User: The target is a DUF7344 domain-containing protein from Haloarculaceae.

Target sequence: MERDDEGLTEDRIFTLLSMGRRRELLRAVDRLGGEATVGDVTNEIVTGEHGTDAGARARKTVYVSLHQTHLPRLVESGALVHDVHEKTVHLTERGDVLLAYLRFDPTAERAGLLSRVLRPGGRNRAK

Starting antibody Fv, numbered sequentially along each chain: VH: EVQLQQSGTVLARPGTSVKMSCKASGYRFSVYSIHWVKQRPGQGLEWIGSILTYNGGTNYKQKFKGKAKLTAVTSASTAYMEVNSLTNEDSAVYYCTRSQRGSSLAYWGQGTLVTVSA VL: DIQMTQTTSSLSASLGDRVTIGCRASQDVKFLLNWYQQKPDGAVRLLIYYISQLQSGVPSRFSGSGSGTHFSLTISNLEQEDIGTYFCHQAFSGLQTFGSGTKLEIK

A model of the two together, with the target as the first chain:
């Protein structure tokens, strides 16, 4: 794990943010207050993708993707801390910087802006 | 309730070191960073650095690299800062603080006064 | 390092006044801009995070605004307990910085 004094390099930031699921994971933890159970994060992502009527299969697919791939990658980068005993995830300072890039990423903003124009006031569904 | 209790006032001589403590309670110590902030008499707040207590990873403002050393003992829920080679410029109140959402510093210790004099 | 400038070092205002404290960053700090109050006894509390989000337990007469590099903290209906020094703080850089502070006195 990189534990150096200047945080993530720009190249590392864009690599971490290159996957839609990782962007959704970061956004979900933030919407839930900066700390949340992995289950609540899963539900938040599922609701954003499939609405409130999503079934158990959709939830399981998202949960597995988070546990096996995207959560470990963000934890290794130092962007999240995973408390395995409480099954919670917590944003770190590095995670907050990643979120700041998401709010001003031109690619994400164009997708999110188009969604807001087409359905004003609704949730951002960039994925 | 989140609380940060800092160690007491230190009177020190130039050229020595001081190690101060910040004992945390009311949350899981290992999941949040502890930040340290310096304030000289009549001056503003100056960020020194942070430690991610989960793995001991540190980040320092350039002027404090080699000057301050941040450590943490998770089993004691305590973060430490050691300041070496003390001079009069190190006379200050030192705060520990825990971040929250937005990297905002929501929980502050009461401060440790360090006075360096011959 | 990102420099945070609070041009006004001190302010004097009357009870009930509306006070605005400015803060300027040397480069874009995105949404990672926070405000703190330090009481005369040294106690520090967070007022505002994410530029404009009110911290729990902070009176609604405090508000924050701005974007990019220019930010403001506004205190409406000034009260005696608002005496203290106000600091902006950027957390976008891994090397965080505070503004120099603005001291607020009632009179």
């Amino acid at each position: 794990m990189e534990r150096d004094d200047e945080g993530l390099t720009e190249d590392r930031i864009f690599t971490l943010l290159s996957m839609g699921r990782r962007r959704e994971l970061l956004r979900a933890v933030d919407r839930l207050g900066g700390e949340a159970t992995v289950g609540d994060v899963t539900n938040e992502i599922v609701t954003g993708e499939h609405g409130t009527d999503a079934g158990a299969r959709a939830r399981k697919t998202v949960y597995v993707s988070l546990h096996q791939t995207h959560l470990p990658r963000l934890v290794e980068s130092g962007a999240l801390v995973h408390d395995v005993h409480e099954k919670t995830v917590h944003l770190t300072e590095r995670g907050d910087v990643l979120l700041a890039y998401l709010r001003f990423d031109p690619t994400a903003e164009r997708a999110g802006l188009l969604s807001r124009v087409l359905r004003p006031g609704g949730r951002n569904r960039a994925k | 309730e989140v609380q940060l209790q800092q160690s007491g006032t230190v009177l020190a001589r130039p050229g020595t070191s001081v190690k101060m403590s910040c004992k945390a309670s009311g949350y899981r110590f290992s999941v949040y960073s502890i930040h340290w902030v310096k304030q000289r008499p009549g001056q503003g707040l100056e960020w020194i650095g942070s430690i991610l207590t989960y793995n001991g990873g540190t980040n320092y403002k350039q002027k404090f690299k080699g000057k301050a050393k941040l450590t943490a003992v998770t089993s004691a829920s305590t973060a430490y800062m050691e300041v070496n080679s003390l001079t009069n410029e190190d006379s200050a109140v030192y705060y520990c603080t825990r971040s929250q959402r937005g990297s905002s510093l929501a929980y502050w210790g009461q401060g440790t006064l360090v006075t360096v004099s011959a | 390092d990102i420099q945070m400038t609070q041009t006004t070092s001190s302010l004097s205002a009357s009870l009930g006044d509306r006070v605005t404290i400015g803060c300027r960053a040397s480069q874009d700090v995105k949404f990672l801009l926070n405000w703190y109050q330090q009481k005369p006894d040294g106690a520090v509390r967070l007022l505002i995070y994410y530029i404009s989000q009110l911290q729990s337990g902070v009176p609604s007469r405090f508000s924050g605004s701005g974007s990019g590099t220019h930010f403001s903290l506004t205190i409406s209906n000034l009260e005696q307990e608002d005496i203290g020094t106000y600091f902006c703080h950027q957390a976008f850089s891994g090397l965080q910085t505070f503004g120099s502070g603005t001291k607020l006195e009632i009179k």

Reply: All structures and binding effects here are model predictions, not experimental findings.

User: Could VH Ser33Gly, Asn59Asp and Gly102Asn, with VL Leu32Arg, give the binder a tighter hold?

Reply: No, the predicted hold is far looser, and no reliable pose emerges. Glycine cannot make VH Ser33's hydrogen bond to target Glu93, and VH Asp59 would put a negative charge near target Asp5. VL Leu32 rests on target Asp96, Val97 and Ala100, a partly nonpolar patch that may not suit arginine. No single mutation can be blamed.

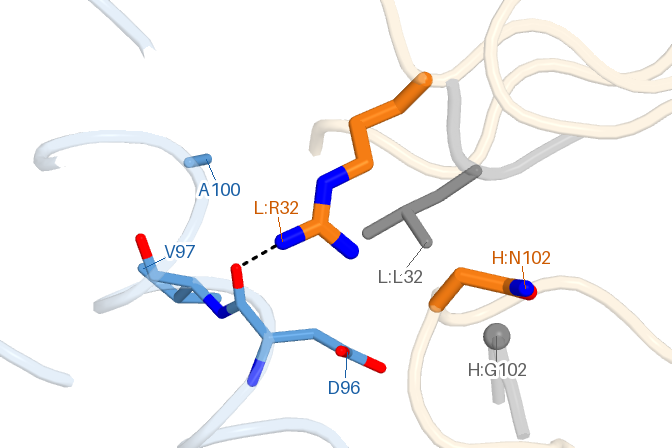
VL Leu32Arg and VH Gly102Asn near target Asp96, Val97 and Ala100, with old side chains gray, new ones orange and target residues blue. Throughout, dashed lines are the polar contacts of just the one model drawn; the discussion ignores those that don't recur across predictions.

User: Would VL Leu32Val and Phe92Trp tighten or loosen the grip?

Reply: Loosen it greatly, the model predicts. The shorter VL Val32 loses target Asp96 and Val97 and only grazes Ala100. VL Trp92 keeps target Val97 and Tyr101 but also loses Ala100. The pose shifts, and VH Tyr32 gives up its hydrogen bond to target Glu35.

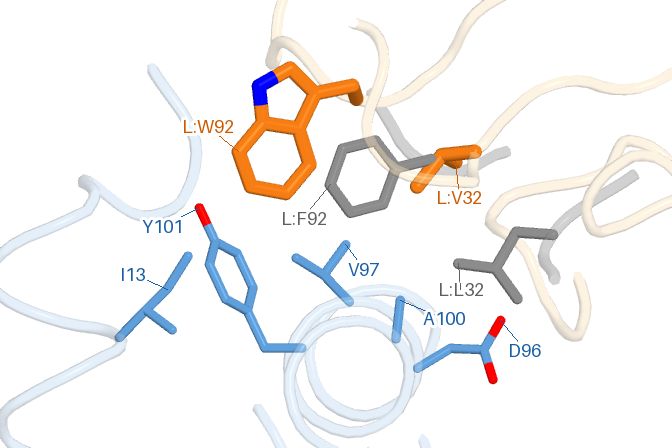
VL Leu32Val and Phe92Trp with target Asp96, Val97, Ala100 and Tyr101.

User: Give a verdict on VH Arg28Lys and Gly57Val: tighter, looser or the same?

Reply: About the same, as modelled, so the reference stays. VH Lys28 preserves the salt bridge to target Asp83, though it loses Glu86. VH Val57 meets target Arg3, and VH Thr58 gains backbone hydrogen bonds to Arg3 and Asp5, while VH Lys65 loses its salt bridge to Asp5. These changes may offset one another.

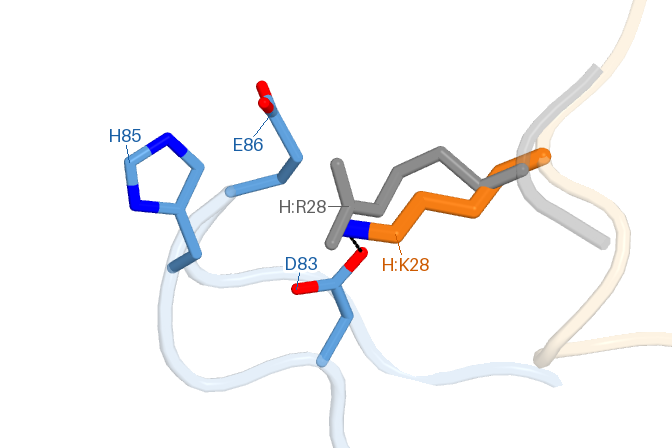
VH Arg28Lys beside target Asp83, His85 and Glu86.

User: Is the effect of VH Ser33Phe, Tyr54Lys and Thr58Ile, with VL Leu95Pro, positive, negative or null?

Reply: Strongly negative for predicted affinity, with no dependable pose. Phenylalanine puts bulk where VH Ser33 hydrogen-bonds to target Glu93, and lysine replaces the VH Tyr54 ring lying against target Val81. Either could hurt, as could proline's constraint on the VL loop.

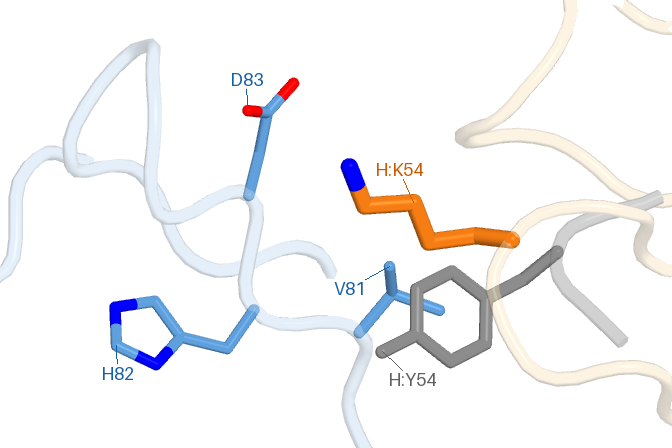
VH Tyr54Lys near target Val81, His82 and Asp83.

User: Could VL Phe92Trp and Gly94Ala tighten the hold?

Reply: No, the computed hold stays similar, and neither is kept. VL Trp92 covers target Val97, Ala100 and Tyr101 as phenylalanine does, and VL Ala94 loses only a faint contact with target Glu6. Since tryptophan is tolerated here, Leu32Val is the likelier cause of the earlier loss.

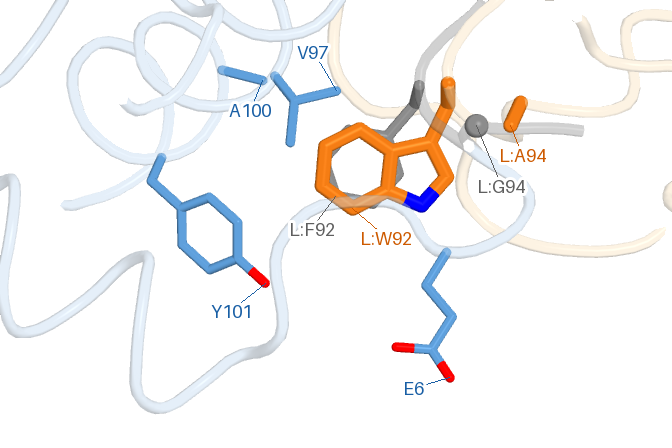
VL Phe92Trp and Gly94Ala with target Glu6, Val97, Ala100 and Tyr101.

User: Would VH Arg28Met, Asn55Glu and Ser103Lys, with VL Phe31Tyr, tighten or loosen the grip?

Reply: Loosen it sharply in the prediction, leaving the pose uncertain. In the reference, VH Arg28 forms a salt bridge with target Asp83, VH Asn55 hydrogen-bonds to target Arg3, and VH Ser103 to target Asp96. VL Phe31 leans on target Arg103 and Phe104. Methionine cannot keep the salt bridge, and lysine may be too long for serine's place, despite its suitable charge.

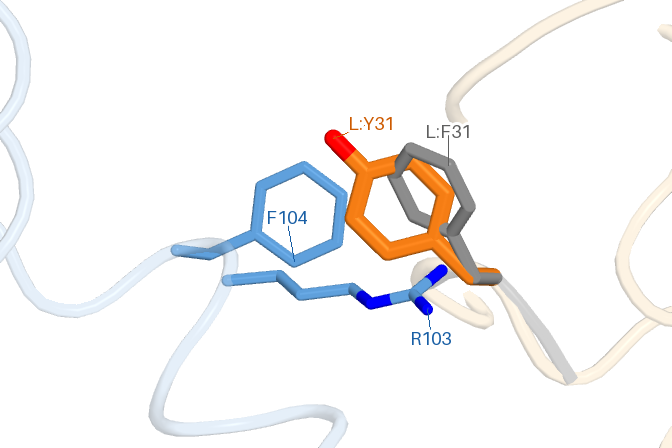
VL Phe31Tyr, laid onto the reference pose, beside target Arg103 and Phe104.

User: What is the verdict on VH Leu52Phe and Gly57Val?

Reply: Much the same predicted binding, so the reference is unchanged. VH Phe52 touches target Val81 and Thr92 just as leucine does, suggesting that either nonpolar side chain fits. VH Val57 now meets target Asp5, but VH Lys65 again loses its salt bridge there.

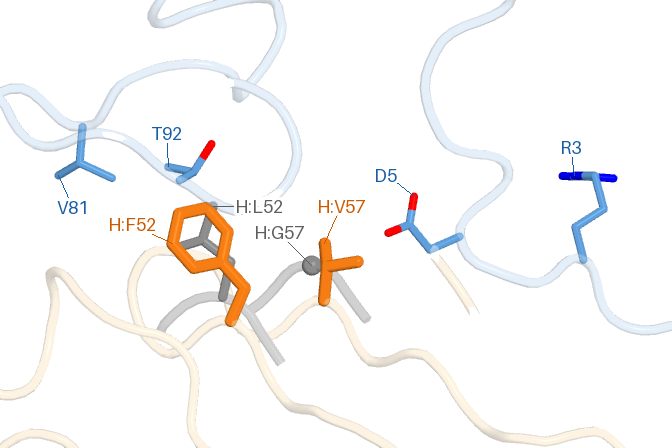
VH Leu52Phe and Gly57Val with target Arg3, Asp5, Val81 and Thr92.

User: Is the effect of VH Arg101Ser and VL Leu95Tyr positive, negative or null?

Reply: Very negative, by prediction, and the binder finds no convincing placement. VH Arg101, in CDR-H3, forms a salt bridge with target Asp30, hydrogen-bonds to its backbone and lies against Gly33. Serine lacks both the charge and the reach. That is a plausible cause, although tyrosine also adds bulk at VL Leu95, which only brushes target Asp5.

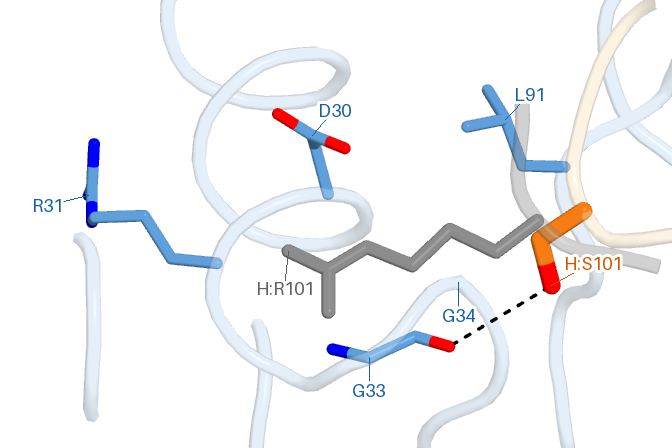
VH Arg101Ser near target Asp30, Arg31, Gly33 and Gly34.

User: Could VL Leu32Asn and Phe92Ile give a tighter hold?

Reply: No, a much looser one is expected, without a trustworthy pose. Both original residues cover the target helix at Val97 and Ala100. Asparagine brings a polar group to that surface, and isoleucine removes the ring that meets target Tyr101. Poorer nonpolar coverage probably explains the loss.

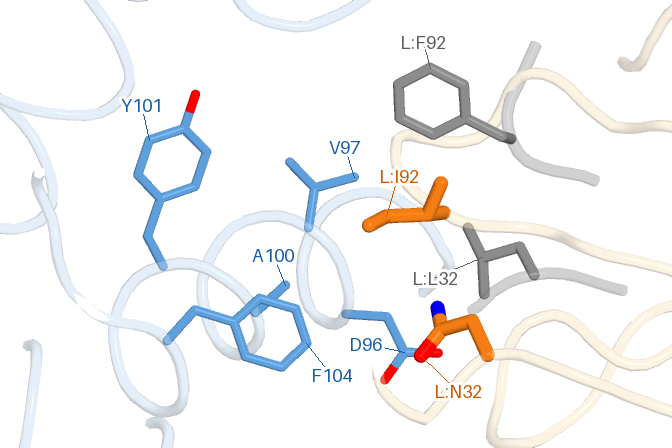
VL Leu32Asn and Phe92Ile with target Asp96, Val97, Ala100 and Tyr101.

User: Would VH Gly57Asn and VL Tyr50Arg tighten or loosen the grip?

Reply: Tighten it, according to the model, and this variant becomes the reference. VL Tyr50 hydrogen-bonds to target Asp30 and touches Arg103, whereas VL Arg50 forms salt bridges with both Asp30 and Asp96. VH Asn57 makes no lasting contact. The charge pairing is the likelier source of the gain, though the mutations are not tested separately.

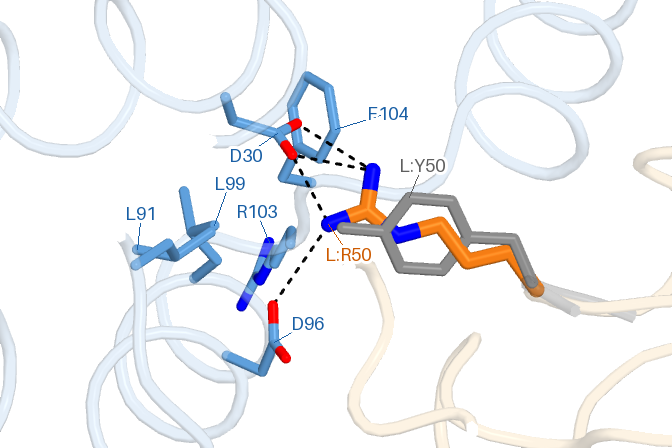
VL Tyr50Arg among target Asp30, Asp96 and Arg103.

User: Give a verdict on VH Ser30Met and VL Asp28Lys: tighter, looser or the same?

Reply: Tighter in the prediction, and both are carried forward. VH Ser30 only skims target Val81, while the longer methionine settles against Asp83. VH Gly102 trades a hydrogen bond to target Asp96 for backbone bonds to Leu91 and Glu93. VL residue 28 has no stable contact either way, although its charge reversal might suit this acidic site.

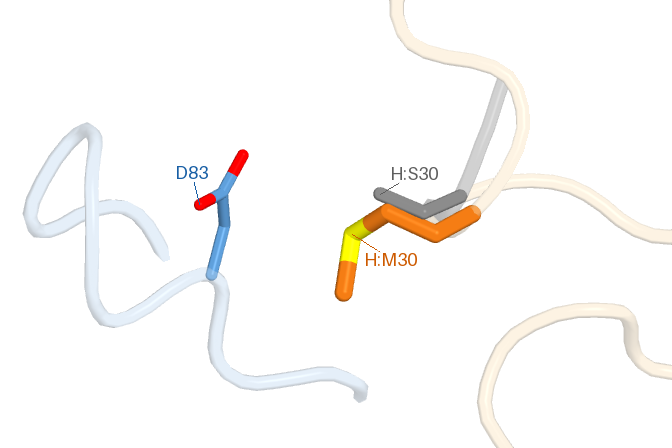
VH Ser30Met beside target Asp83.

User: How do VH Tyr54Asn, Asn59Gly and Ser99Glu, with VL Phe31Ala, affect affinity?

Reply: The computed effect is strongly negative, with no settled pose. The variant removes the VH Tyr54 ring from target Val75 and Val81, and the VL Phe31 ring from target Leu99, Ala100 and Arg103. Glycine cannot reproduce VH Asn59's side-chain contact with target Asp5. Glutamate may also repel target Glu93, the hydrogen-bond partner of VH Ser99.

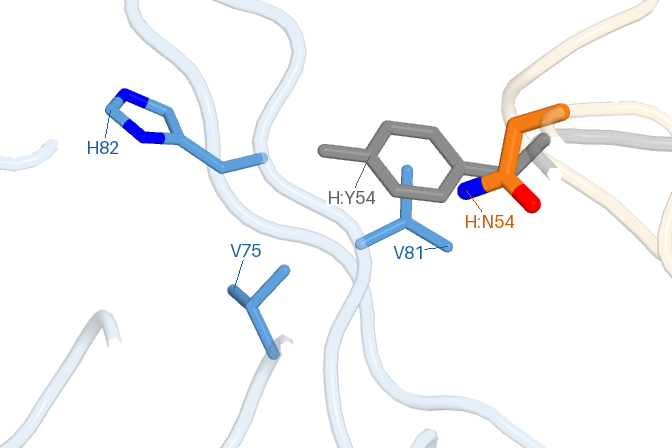
VH Tyr54Asn, laid onto the reference pose, near target Val75, Val81 and His82.

User: Could VH Ser99Leu and Gln100Gly tighten the hold?

Reply: No, the modelled hold stays similar, and the reference stands. VH Leu99 exchanges serine's hydrogen bond to target Glu93 for close contact with Thr92 and Glu93, apparently an even trade. VH residue 100 has no persistent contact before or after. VH Tyr32 gains a hydrogen bond to target His90, while VH Tyr54 loses target Val75.

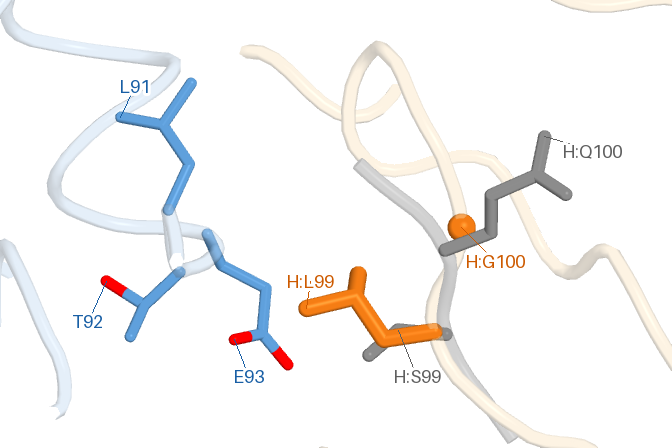
VH Ser99Leu and Gln100Gly with target Leu91, Thr92 and Glu93.

User: Would VH Gly56Trp and Thr58Ile, together with Ser99Leu and Gln100Gly, tighten or loosen the grip?

Reply: Tighten it, as predicted, and all four enter the reference. VH Leu99 again lies against target Thr92 and Glu93, and VH Tyr32 bonds to target His90. VH Tyr54 gains a hydrogen bond to the backbone of target His82, though VH Gly102 loses its bonds to Leu91 and Glu93. The comparison with the previous variant points to adding Trp56 and Ile58, yet neither holds a contact with the target. They may act by shaping CDR-H2.

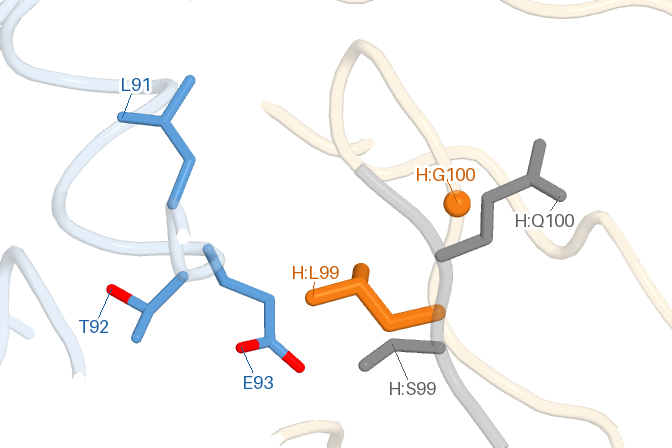
VH Ser99Leu and Gln100Gly beside target Leu91, Thr92 and Glu93.

User: What is the verdict on VH Arg28Tyr, Asn57Tyr, Ile58Val and Ser103Tyr?

Reply: Far looser predicted binding, with no credible pose. Tyrosine cannot replace VH Arg28's salt bridge to target Asp83, and it may crowd target Asp96, which VH Ser103 holds through backbone and side-chain hydrogen bonds. VH residues 57 and 58 have little or no contact to lose, but their part is not isolated.

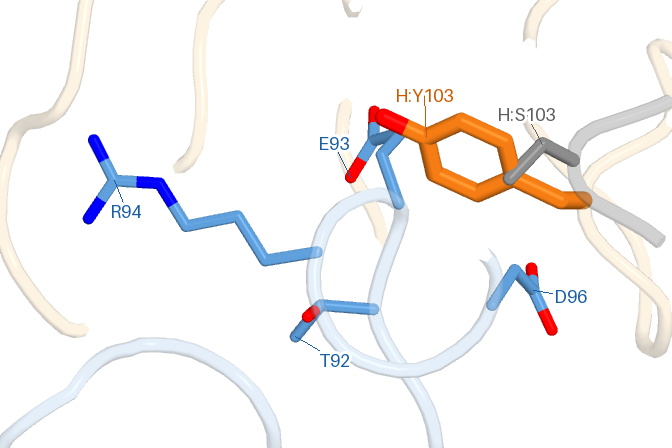
VH Ser103Tyr, laid onto the reference pose, near target Thr92, Glu93, Arg94 and Asp96.

User: Which design is best overall?

Reply: The one carrying VH Ser30Met, Gly56Trp, Gly57Asn, Thr58Ile, Ser99Leu and Gln100Gly, with VL Asp28Lys and Tyr50Arg. It is predicted to bind far better than the start, with a confidently modelled interface.

Its sequence is: VH: EVQLQQSGTVLARPGTSVKMSCKASGYRFMVYSIHWVKQRPGQGLEWIGSILTYNWNINYKQKFKGKAKLTAVTSASTAYMEVNSLTNEDSAVYYCTRLGRGSSLAYWGQGTLVTVSA VL: DIQMTQTTSSLSASLGDRVTIGCRASQKVKFLLNWYQQKPDGAVRLLIYRISQLQSGVPSRFSGSGSGTHFSLTISNLEQEDIGTYFCHQAFSGLQTFGSGTKLEIK

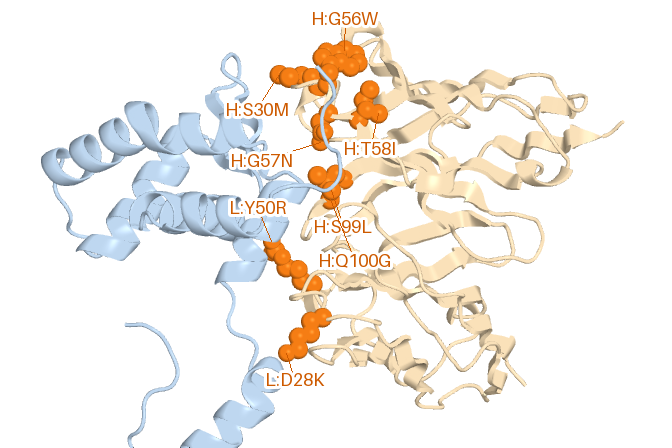
The whole final complex, with the target pale blue, the binder pale orange and side chains that differ from the start as orange spheres.

User: What does this target want from a binder?

Reply: The predictions favor positive charges facing its aspartates: arginine at VH 101 for Asp30, arginine at VL 50 for Asp30 and Asp96, and arginine or lysine at VH 28 for Asp83. They favor serines at VH 33 and 103, hydrogen-bonding to target Glu93 and Asp96, while VH 99 accepts serine or leucine.

The target helix from Val97 to Phe104 appears to want nonpolar cover from VL Leu32, VL Phe31 and an aromatic residue at VL 92. The strand around target Val81 and His90 suits VH Val31, Tyr32 and Tyr54.

The predictions argue against shortening VL Leu32 or making it polar, stripping the contacting rings or positive charges, adding bulk at VH 33 or 103, and placing an acid beside target Glu93. These cautions are inferences, since each comes from variants with several mutations.